A nanobody against an XRE family transcriptional regulator

The surface our nanobody covers is part helix and part strand, with a hydrophobic patch between the two and a glutamate to one side. It belongs to an XRE family transcriptional regulator from Lactobacillaceae. All the structures here are modeled, so every effect on binding is a prediction, not a measurement.

Here is the target: MESDLQKQLSALSMYERAILMFCLRAYFSSGNYTNKLPLGEMLPDVAAIFDVNPSVNVFIKLSELQMGTSADPQTSVNVFDAMTYDKGQRQLVTVLNKQADLKTLLKIVDH

And here is the starting nanobody: QVQLQESGGGLVQAGGSLRLSCAASEHTDGIHETGWFRQAPGKEREFVAAINFNFDATYYADSVKGRFTISRDNAKRTQYLQMSSLKPEDTAVYYCAALEKKVPSTLPSRYDYWGQGTQVTVSS

Co-folded model of the target and the binder:
């Protein structure tokens, strides 16, 4: 778990880390697994790209991120269950996976 | 269960063009991404191109960007890979694939349904 998860986390871009931290903090402060991230305010460079042509490449490593579950660290699950772009609102809509060990993930990323 | 069938492979000279087709056996309501992968002898299967329905976006591996175009005809349940300016390095078995998860991926291990593959050979 540690070496593989840490390798995945080290490969994330600054944009992907910002999204991950936003989602984790929202979950632990408010219990929200579903988040609407206002890219125009958070990541204006990405929002400008998406105005012209959305590209999943910007978030691909984040969308592929996997870790163990709270019940079984040997079972690998996606950290995110969904990612969708709402072009009209310029929002990335994400859903965290309730089975993933998000508490451990926050400790690693927040340090 | 979705079954995928590729067609359109063959032998083509360098600089030529080829269009691959992928037909689905049934309606694909639970599918959020469809794409193409390829595998050359002695190499691992690699991502080529995909359409992601949650982002309403197409995306490509760097090695094919500008030369290949992925598209879809929903009425026919068929996706296409238009290949142009073909190089001998494009020689591979090409696989159509589909992903049920709502997050995008370029990793073969994440894709749920696969065709049998179609051979593309580009001669110099």

Numbering runs sequentially along each chain, with no antibody scheme. From CDR2, the binder's Phe55 sits in the hydrophobic patch, while CDR3 reaches from the target's Met83 to its Glu64. Each trial mutates the binder, working from the best design so far.

We begin with Y59F+R110F. Tyr59 rests on target Val56 and Asn57, while Arg110 touches target Gln66 and hydrogen-bonds to the Glu64 backbone. The pair is predicted to be very harmful, and no reliable pose emerges. Both side chains lose their polar groups, which may be the cost.

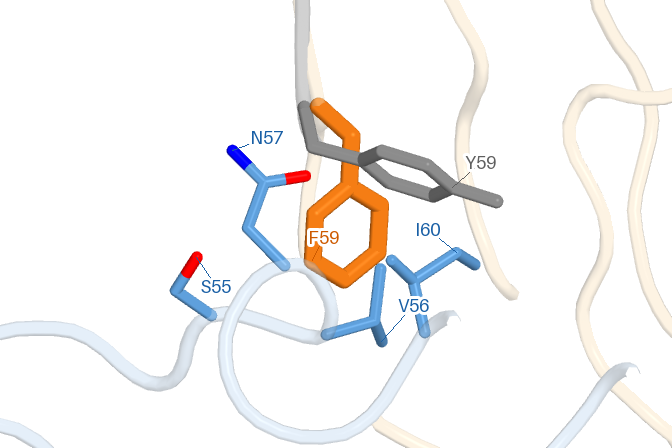
Y59F overlaid on the earlier pose, with the old side chain gray, the new one orange, and target residues including Val56 and Asn57 blue. Each close-up shows one of several predicted models, with close polar atoms joined by dashes; the text goes by what most predictions agree on, which may be fewer bonds.

Trial 2 is T106R+L107R. Thr106 touches target Ile60 and hydrogen-bonds to Glu64, which the binder's Leu107 also contacts. This scores far below the start, with no dependable placement. Even near a glutamate, adjacent arginines may crowd or repel each other.

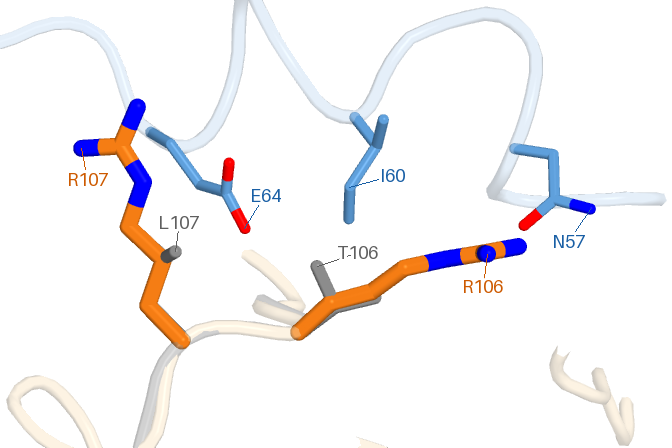
T106R+L107R on the earlier pose, beside target Ile60 and Glu64.

Next comes Y59I+K101S+P104Y. Tyr59 meets target Val56 and Asn57, Lys101 grazes target Asn78, and Pro104 lies against target Val56, Ile60 and Ser63. The prediction is strongly harmful, and the pose is uncertain. Losing the proline could loosen CDR3, though its effect is not isolated.

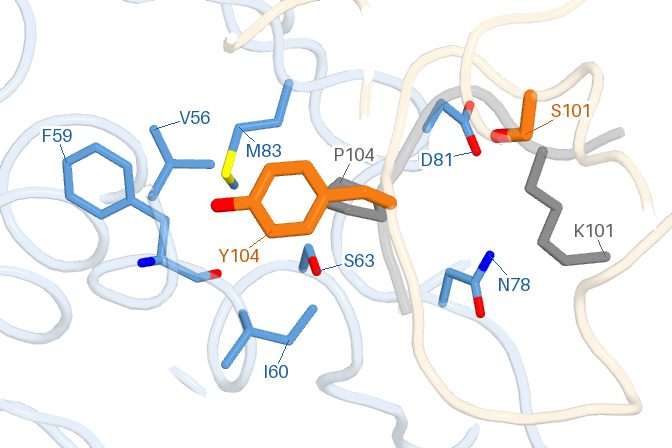
P104Y+K101S with target Val56, Ile60, Ser63 and Asn78.

Y59Q+R110K revisits the tyrosine on target Val56 and the arginine on target Glu64. It scores well below the start and cannot be placed with confidence. Keeping these positions polar is apparently not enough.

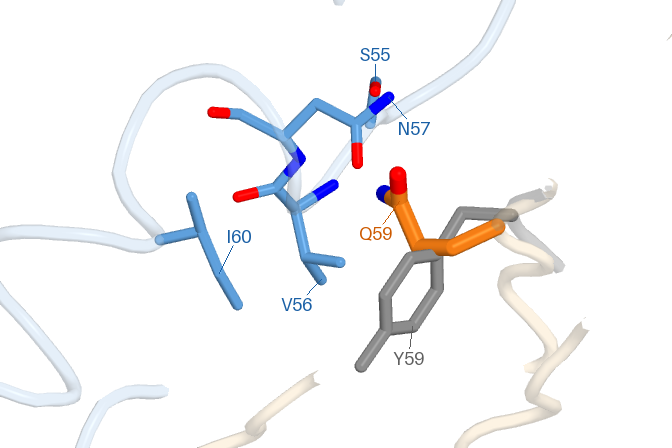
Y59Q on the earlier pose, near target Val56, Asn57 and Ile60.

Trial 5 combines N54R+F55I+T106Y. Asn54 shares a backbone hydrogen bond with target Tyr85, Phe55 nestles among target Phe50, Val56, Phe59, Met83, Tyr85 and Leu92, and Thr106 bonds to target Glu64. The set is predicted to be very harmful. Without a trustworthy pose, we can only suspect that isoleucine underfills the patch.

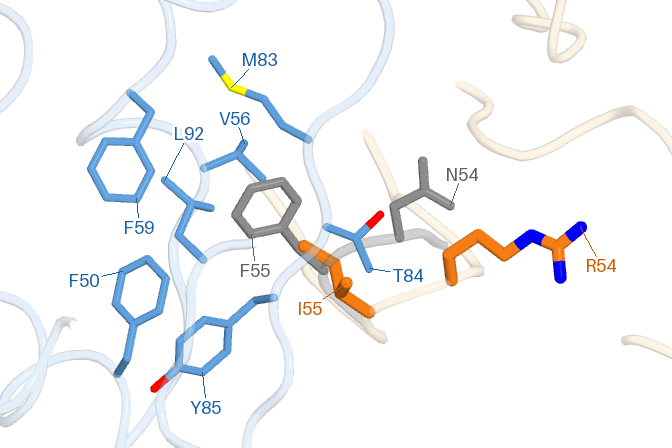
F55I+N54R on the earlier pose, among target Phe50, Thr84, Tyr85 and Leu92.

Now consider D56E+V103I+T106R. Asp56 has no steady partner, Val103 touches target Ser63, Phe80, Ala82 and Met83, and Thr106 meets target Ile60 and Glu64. This scores above the start and becomes the best design so far, with all three mutations carried forward.

Arg106 keeps the backbone hydrogen bond to target Glu64 and forms a salt bridge with it. Ile103 has the same neighbors as the valine, and Glu56 still lacks a steady contact. Elsewhere, the binder's Tyr59 reaches target Ile60, while its Ala57 eases off target Pro54. Charge pairing and fuller packing are plausible reasons, but we cannot divide the credit. Since T106R also appeared in trial 2, the trouble there probably involved L107R.

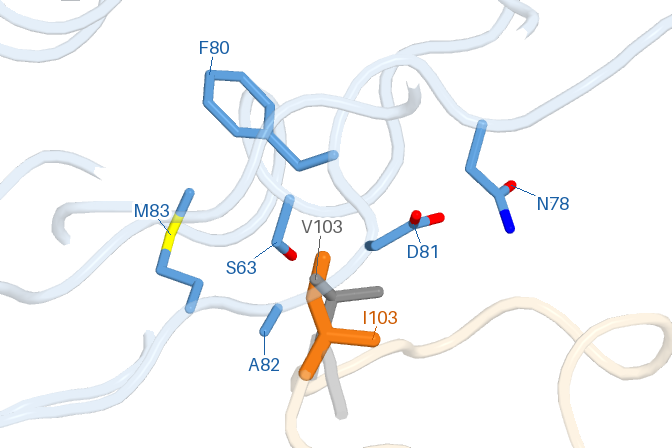
V103I among target Ser63, Phe80, Ala82 and Met83.

In A57P+L107I, the old alanine just brushes target Pro54 and Val56, and the leucine leans on target Glu64. The variant scores far below the best design so far, with its pose unresolved. Proline and a beta-branched side chain might each strain a loop.

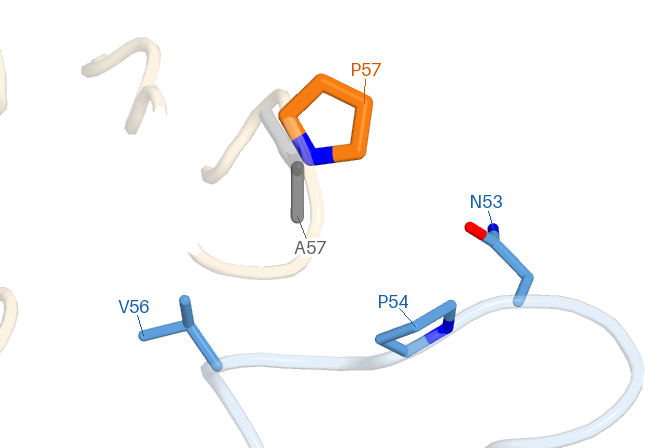
A57P on the earlier pose, by target Asn53, Pro54 and Val56.

Trial 8, F55P+S109N, replaces the ring in the hydrophobic patch and a serine that skims target Gln66. It is predicted to be severely harmful, and no convincing complex forms. Proline probably cannot reach the surface that phenylalanine covers.

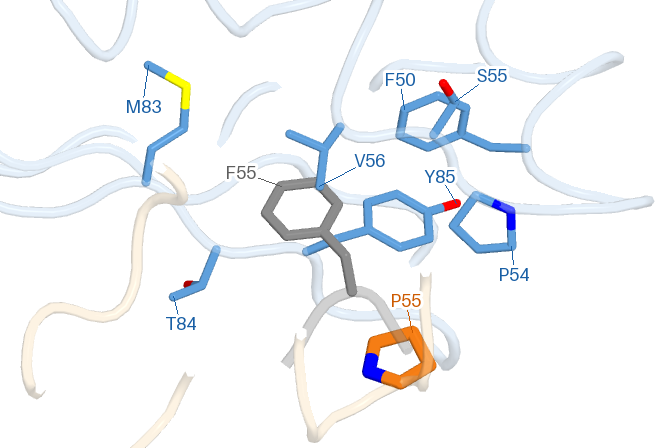
F55P on the earlier pose, facing target Phe50, Val56 and Tyr85.

We turn to E33Q+R110M. Glu33, in CDR1, has no steady target contact. Arg110 at this point hydrogen-bonds to the target's Ser63 backbone and to Asn78, which it also rests against. The pair is predicted to be helpful, and both mutations join the best design so far.

Met110 lies against target Asn78 without those hydrogen bonds. The binder's Ile103 trades target Met83 for Asp81, and its Pro104 loses some contact with target Ser63. Methionine may cover this spot at a lower cost in shed water, but removing the charge at binder position 33 could matter too. The contacts alone do not explain the gain.

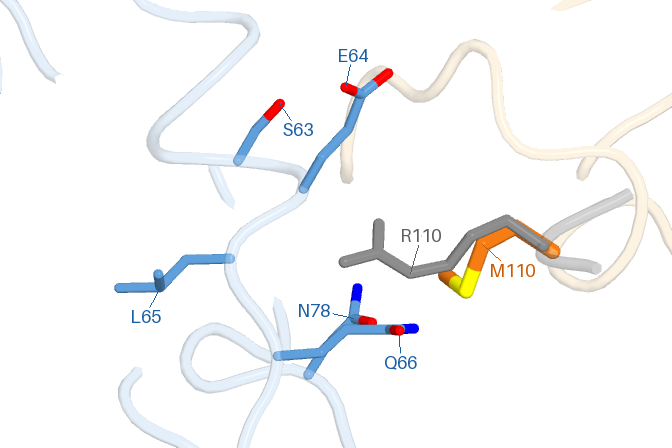
R110M near target Ser63, Glu64, Gln66 and Asn78.

Trial 10 is N52D+F55I+R106T. Asn52 touches target Val56, Phe55 fills the patch, and Arg106 pairs with target Glu64. The result scores far below the best design so far and has no clear pose. A charge beside valine, a missing ring and a lost salt bridge could each contribute.

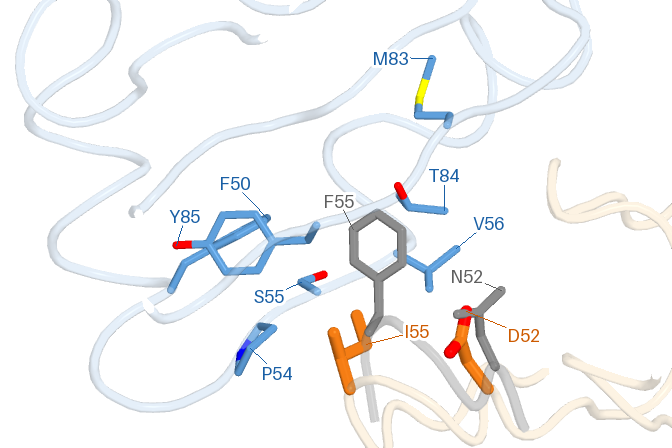
F55I+N52D on the earlier pose, with target Phe50, Val56 and Tyr85.

What about Y59L+I103W? Tyr59 now lies on target Val56 and Ile60, and Ile103 fits against target Ser63, Phe80, Asp81 and Ala82. Together the mutations are predicted to be highly harmful, leaving the placement in doubt. Tryptophan may be too large for that space.

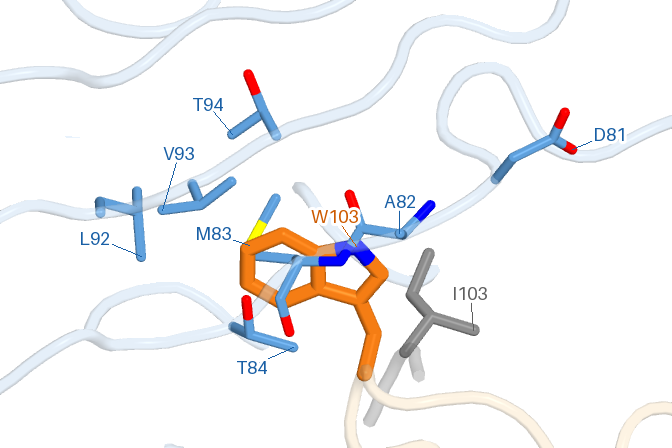
I103W on the earlier pose, near target Asp81, Ala82, Met83 and Leu92.

K102W+R106L+M110N stays within CDR3. Lys102 touches target Thr84 and bonds backbone to backbone with Met83, Arg106 pairs with target Glu64, and Met110 covers target Asn78. It scores well below the best design so far. No pose is reliable, though leucine cannot make the salt bridge, which may be part of the reason.

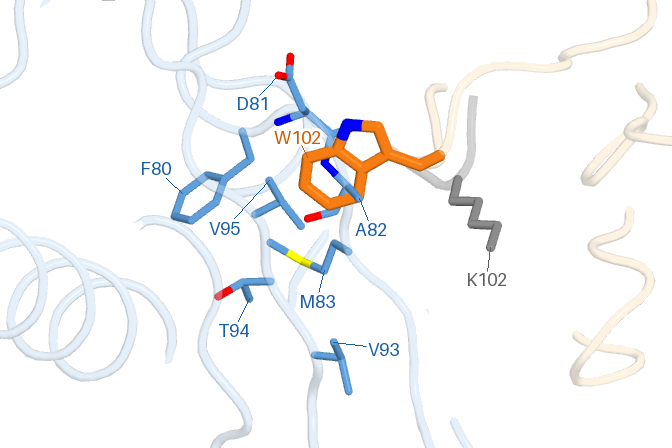
K102W on the earlier pose, by target Ala82, Met83 and Thr94.

Trial 13, K102L+R106L+L107M, changes the same lysine and arginine, plus the leucine on target Glu64. This is predicted to be very harmful, and here we can inspect contacts. Leu102 and Leu106 keep their backbone hydrogen bonds, and Met107 still touches target Glu64, but the salt bridge to that glutamate is gone. The binder's Asn52, Phe55 and Tyr59 all leave target Val56. These losses seem to outweigh a new salt bridge from binder Glu56 to target Lys87.

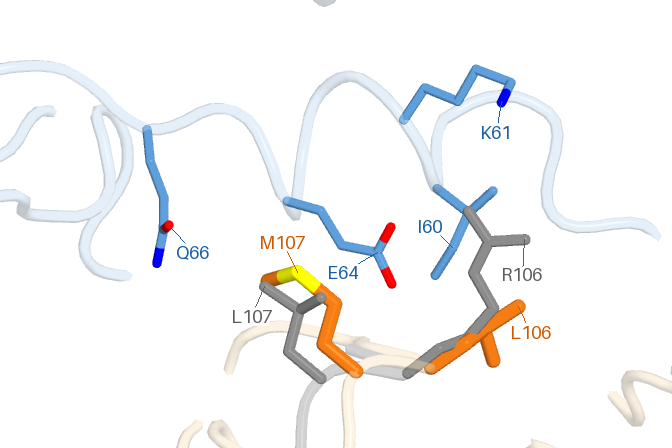
R106L+L107M with target Ile60, Lys61, Glu64 and Gln66.

R106F+L107I replaces the arginine on target Ile60 and Glu64 and the leucine beside it. The variant scores far below the best design so far, without a settled pose. An aromatic ring is presumably a poor substitute for a positive charge next to glutamate, although L107I may share the blame.

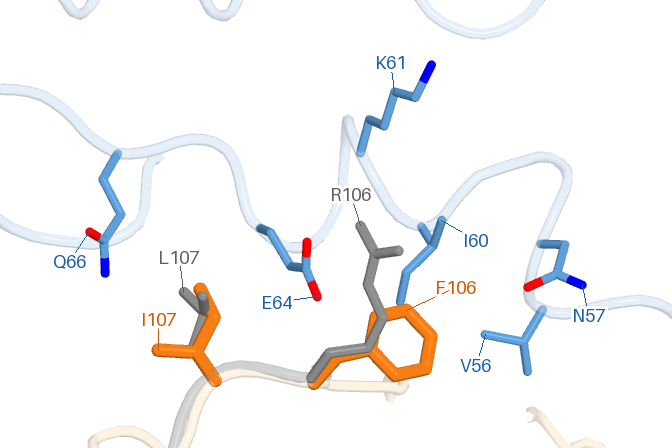
R106F+L107I on the earlier pose, beside target Ile60 and Glu64.

In K101V+I103T, the lysine only grazes target Asp81, while the isoleucine sits by target Phe80 and Ala82. The prediction is strongly harmful, with no credible placement. Threonine may be too small and polar for the site.

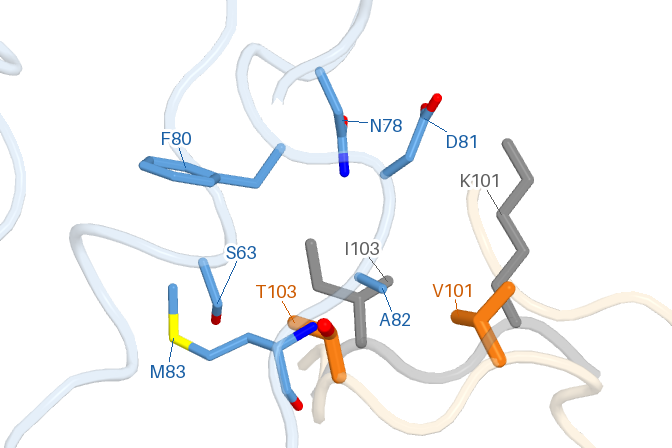
I103T+K101V on the earlier pose, near target Phe80, Asp81 and Ala82.

Trial 16 is K102Y+P104K. Lys102 bonds to the target's Met83 backbone, and Pro104 touches target Val56 and hydrogen-bonds through its backbone to Ser63. This scores well below the best design so far, and the pose is doubtful. As in trial 3, the loop may need proline's rigidity.

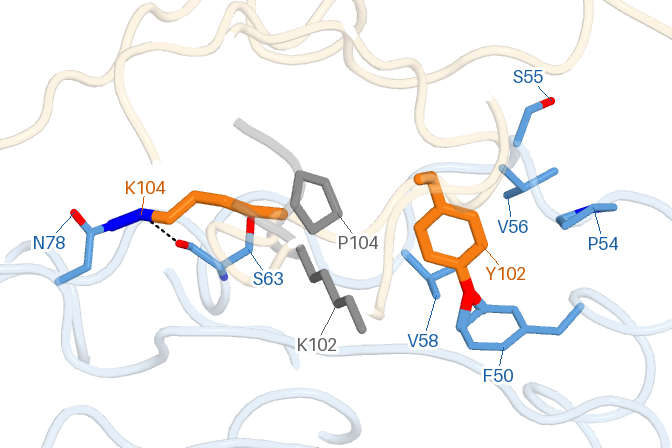
P104K+K102Y with target Phe50, Val56, Ser63 and Asn78.

Back in CDR2, N54F+A57R changes an asparagine that touches target Thr84 and bonds to the Tyr85 backbone, and an alanine at the edge of target Pro54 and Val56. The pair is predicted to be very harmful. There is no firm pose, and both replacements may simply be too bulky.

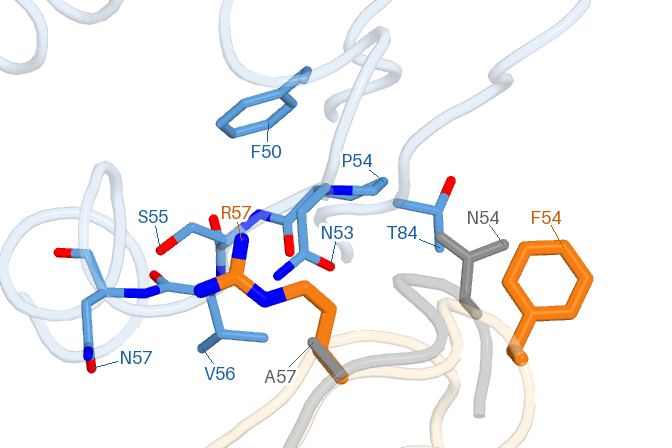
A57R+N54F on the earlier pose, around target Pro54, Val56 and Thr84.

I103V+M110R restores two starting residues, replacing the isoleucine by target Phe80 and the methionine on target Asn78. It scores far below the best design so far. Val103 no longer reaches target Phe80, and Arg110 regains a hydrogen bond to target Asn78. This suggests that Ile103, Met110 or both matter even with Arg106 in place.

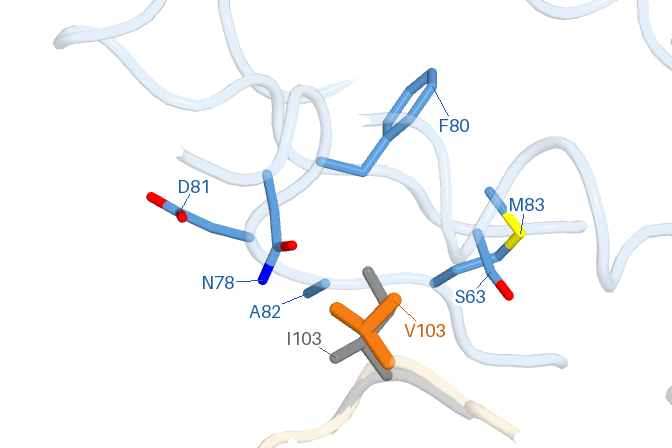
I103V among target Ser63, Phe80, Asp81 and Ala82.

Trial 19 is Y59P+K101R+K102P. Tyr59 spans target Val56 and Ile60, Lys101 skims target Asp81, and Lys102 meets target Met83 and Thr84. The combination is predicted to be strongly harmful. Pro59 loses target Ile60, Arg101 remains peripheral, and Pro102 keeps the backbone bond but trades target Thr84 for Ala82. Nearby CDR3 residues gain contacts, so the cause is unclear, though the lost ring or backbone strain would fit.

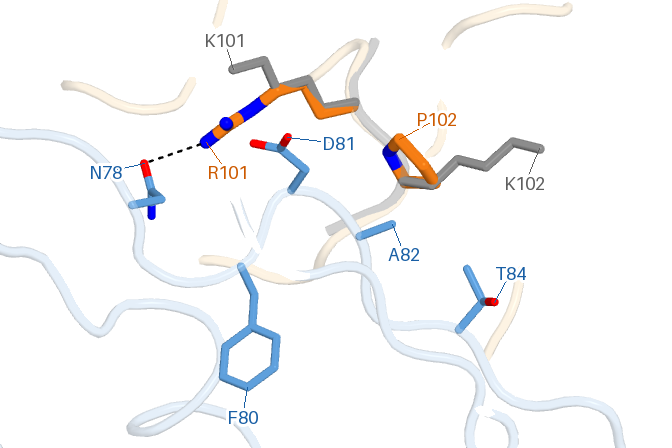
K102P+K101R near target Asn78, Asp81, Ala82 and Thr84.

The best design overall is the one from trial 9, carrying E33Q+D56E+V103I+T106R+R110M. It scores far above the start, and its interface is modeled with confidence.

Its sequence is: QVQLQESGGGLVQAGGSLRLSCAASEHTDGIHQTGWFRQAPGKEREFVAAINFNFEATYYADSVKGRFTISRDNAKRTQYLQMSSLKPEDTAVYYCAALEKKIPSRLPSMYDYWGQGTQVTVSS

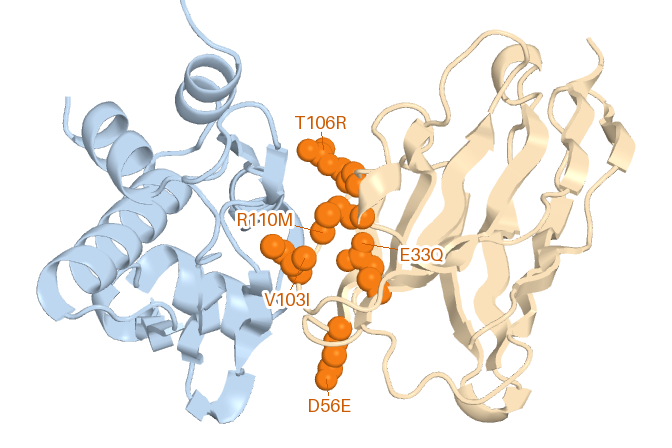
The whole final complex, with the target pale blue, the binder pale orange, and side chains that differ from the start as orange spheres.

So what does this target want? In CDR2, the predictions favor aromatic rings: Phe55 in the patch around target Phe50, Tyr85 and Leu92, and Tyr59 across target Val56 and Ile60. Compact asparagines at binder positions 52 and 54 support them, the latter bonding to the target's backbone.

In CDR3, they favor Lys102 with its backbone bonded to target Met83, a medium hydrophobic side chain such as Ile103 beside target Phe80, and proline at 104. They also favor a long, positive Arg106 at target Glu64, Leu107 next to it, and a neutral, flexible Met110 on target Asn78.

Because the mutations always come in groups, these preferences are inferences. With that caution, the predictions argue against removing the CDR2 rings, adding bulk or proline around them, putting a very large or polar residue at binder position 103, and giving up the salt bridge to the target's Glu64.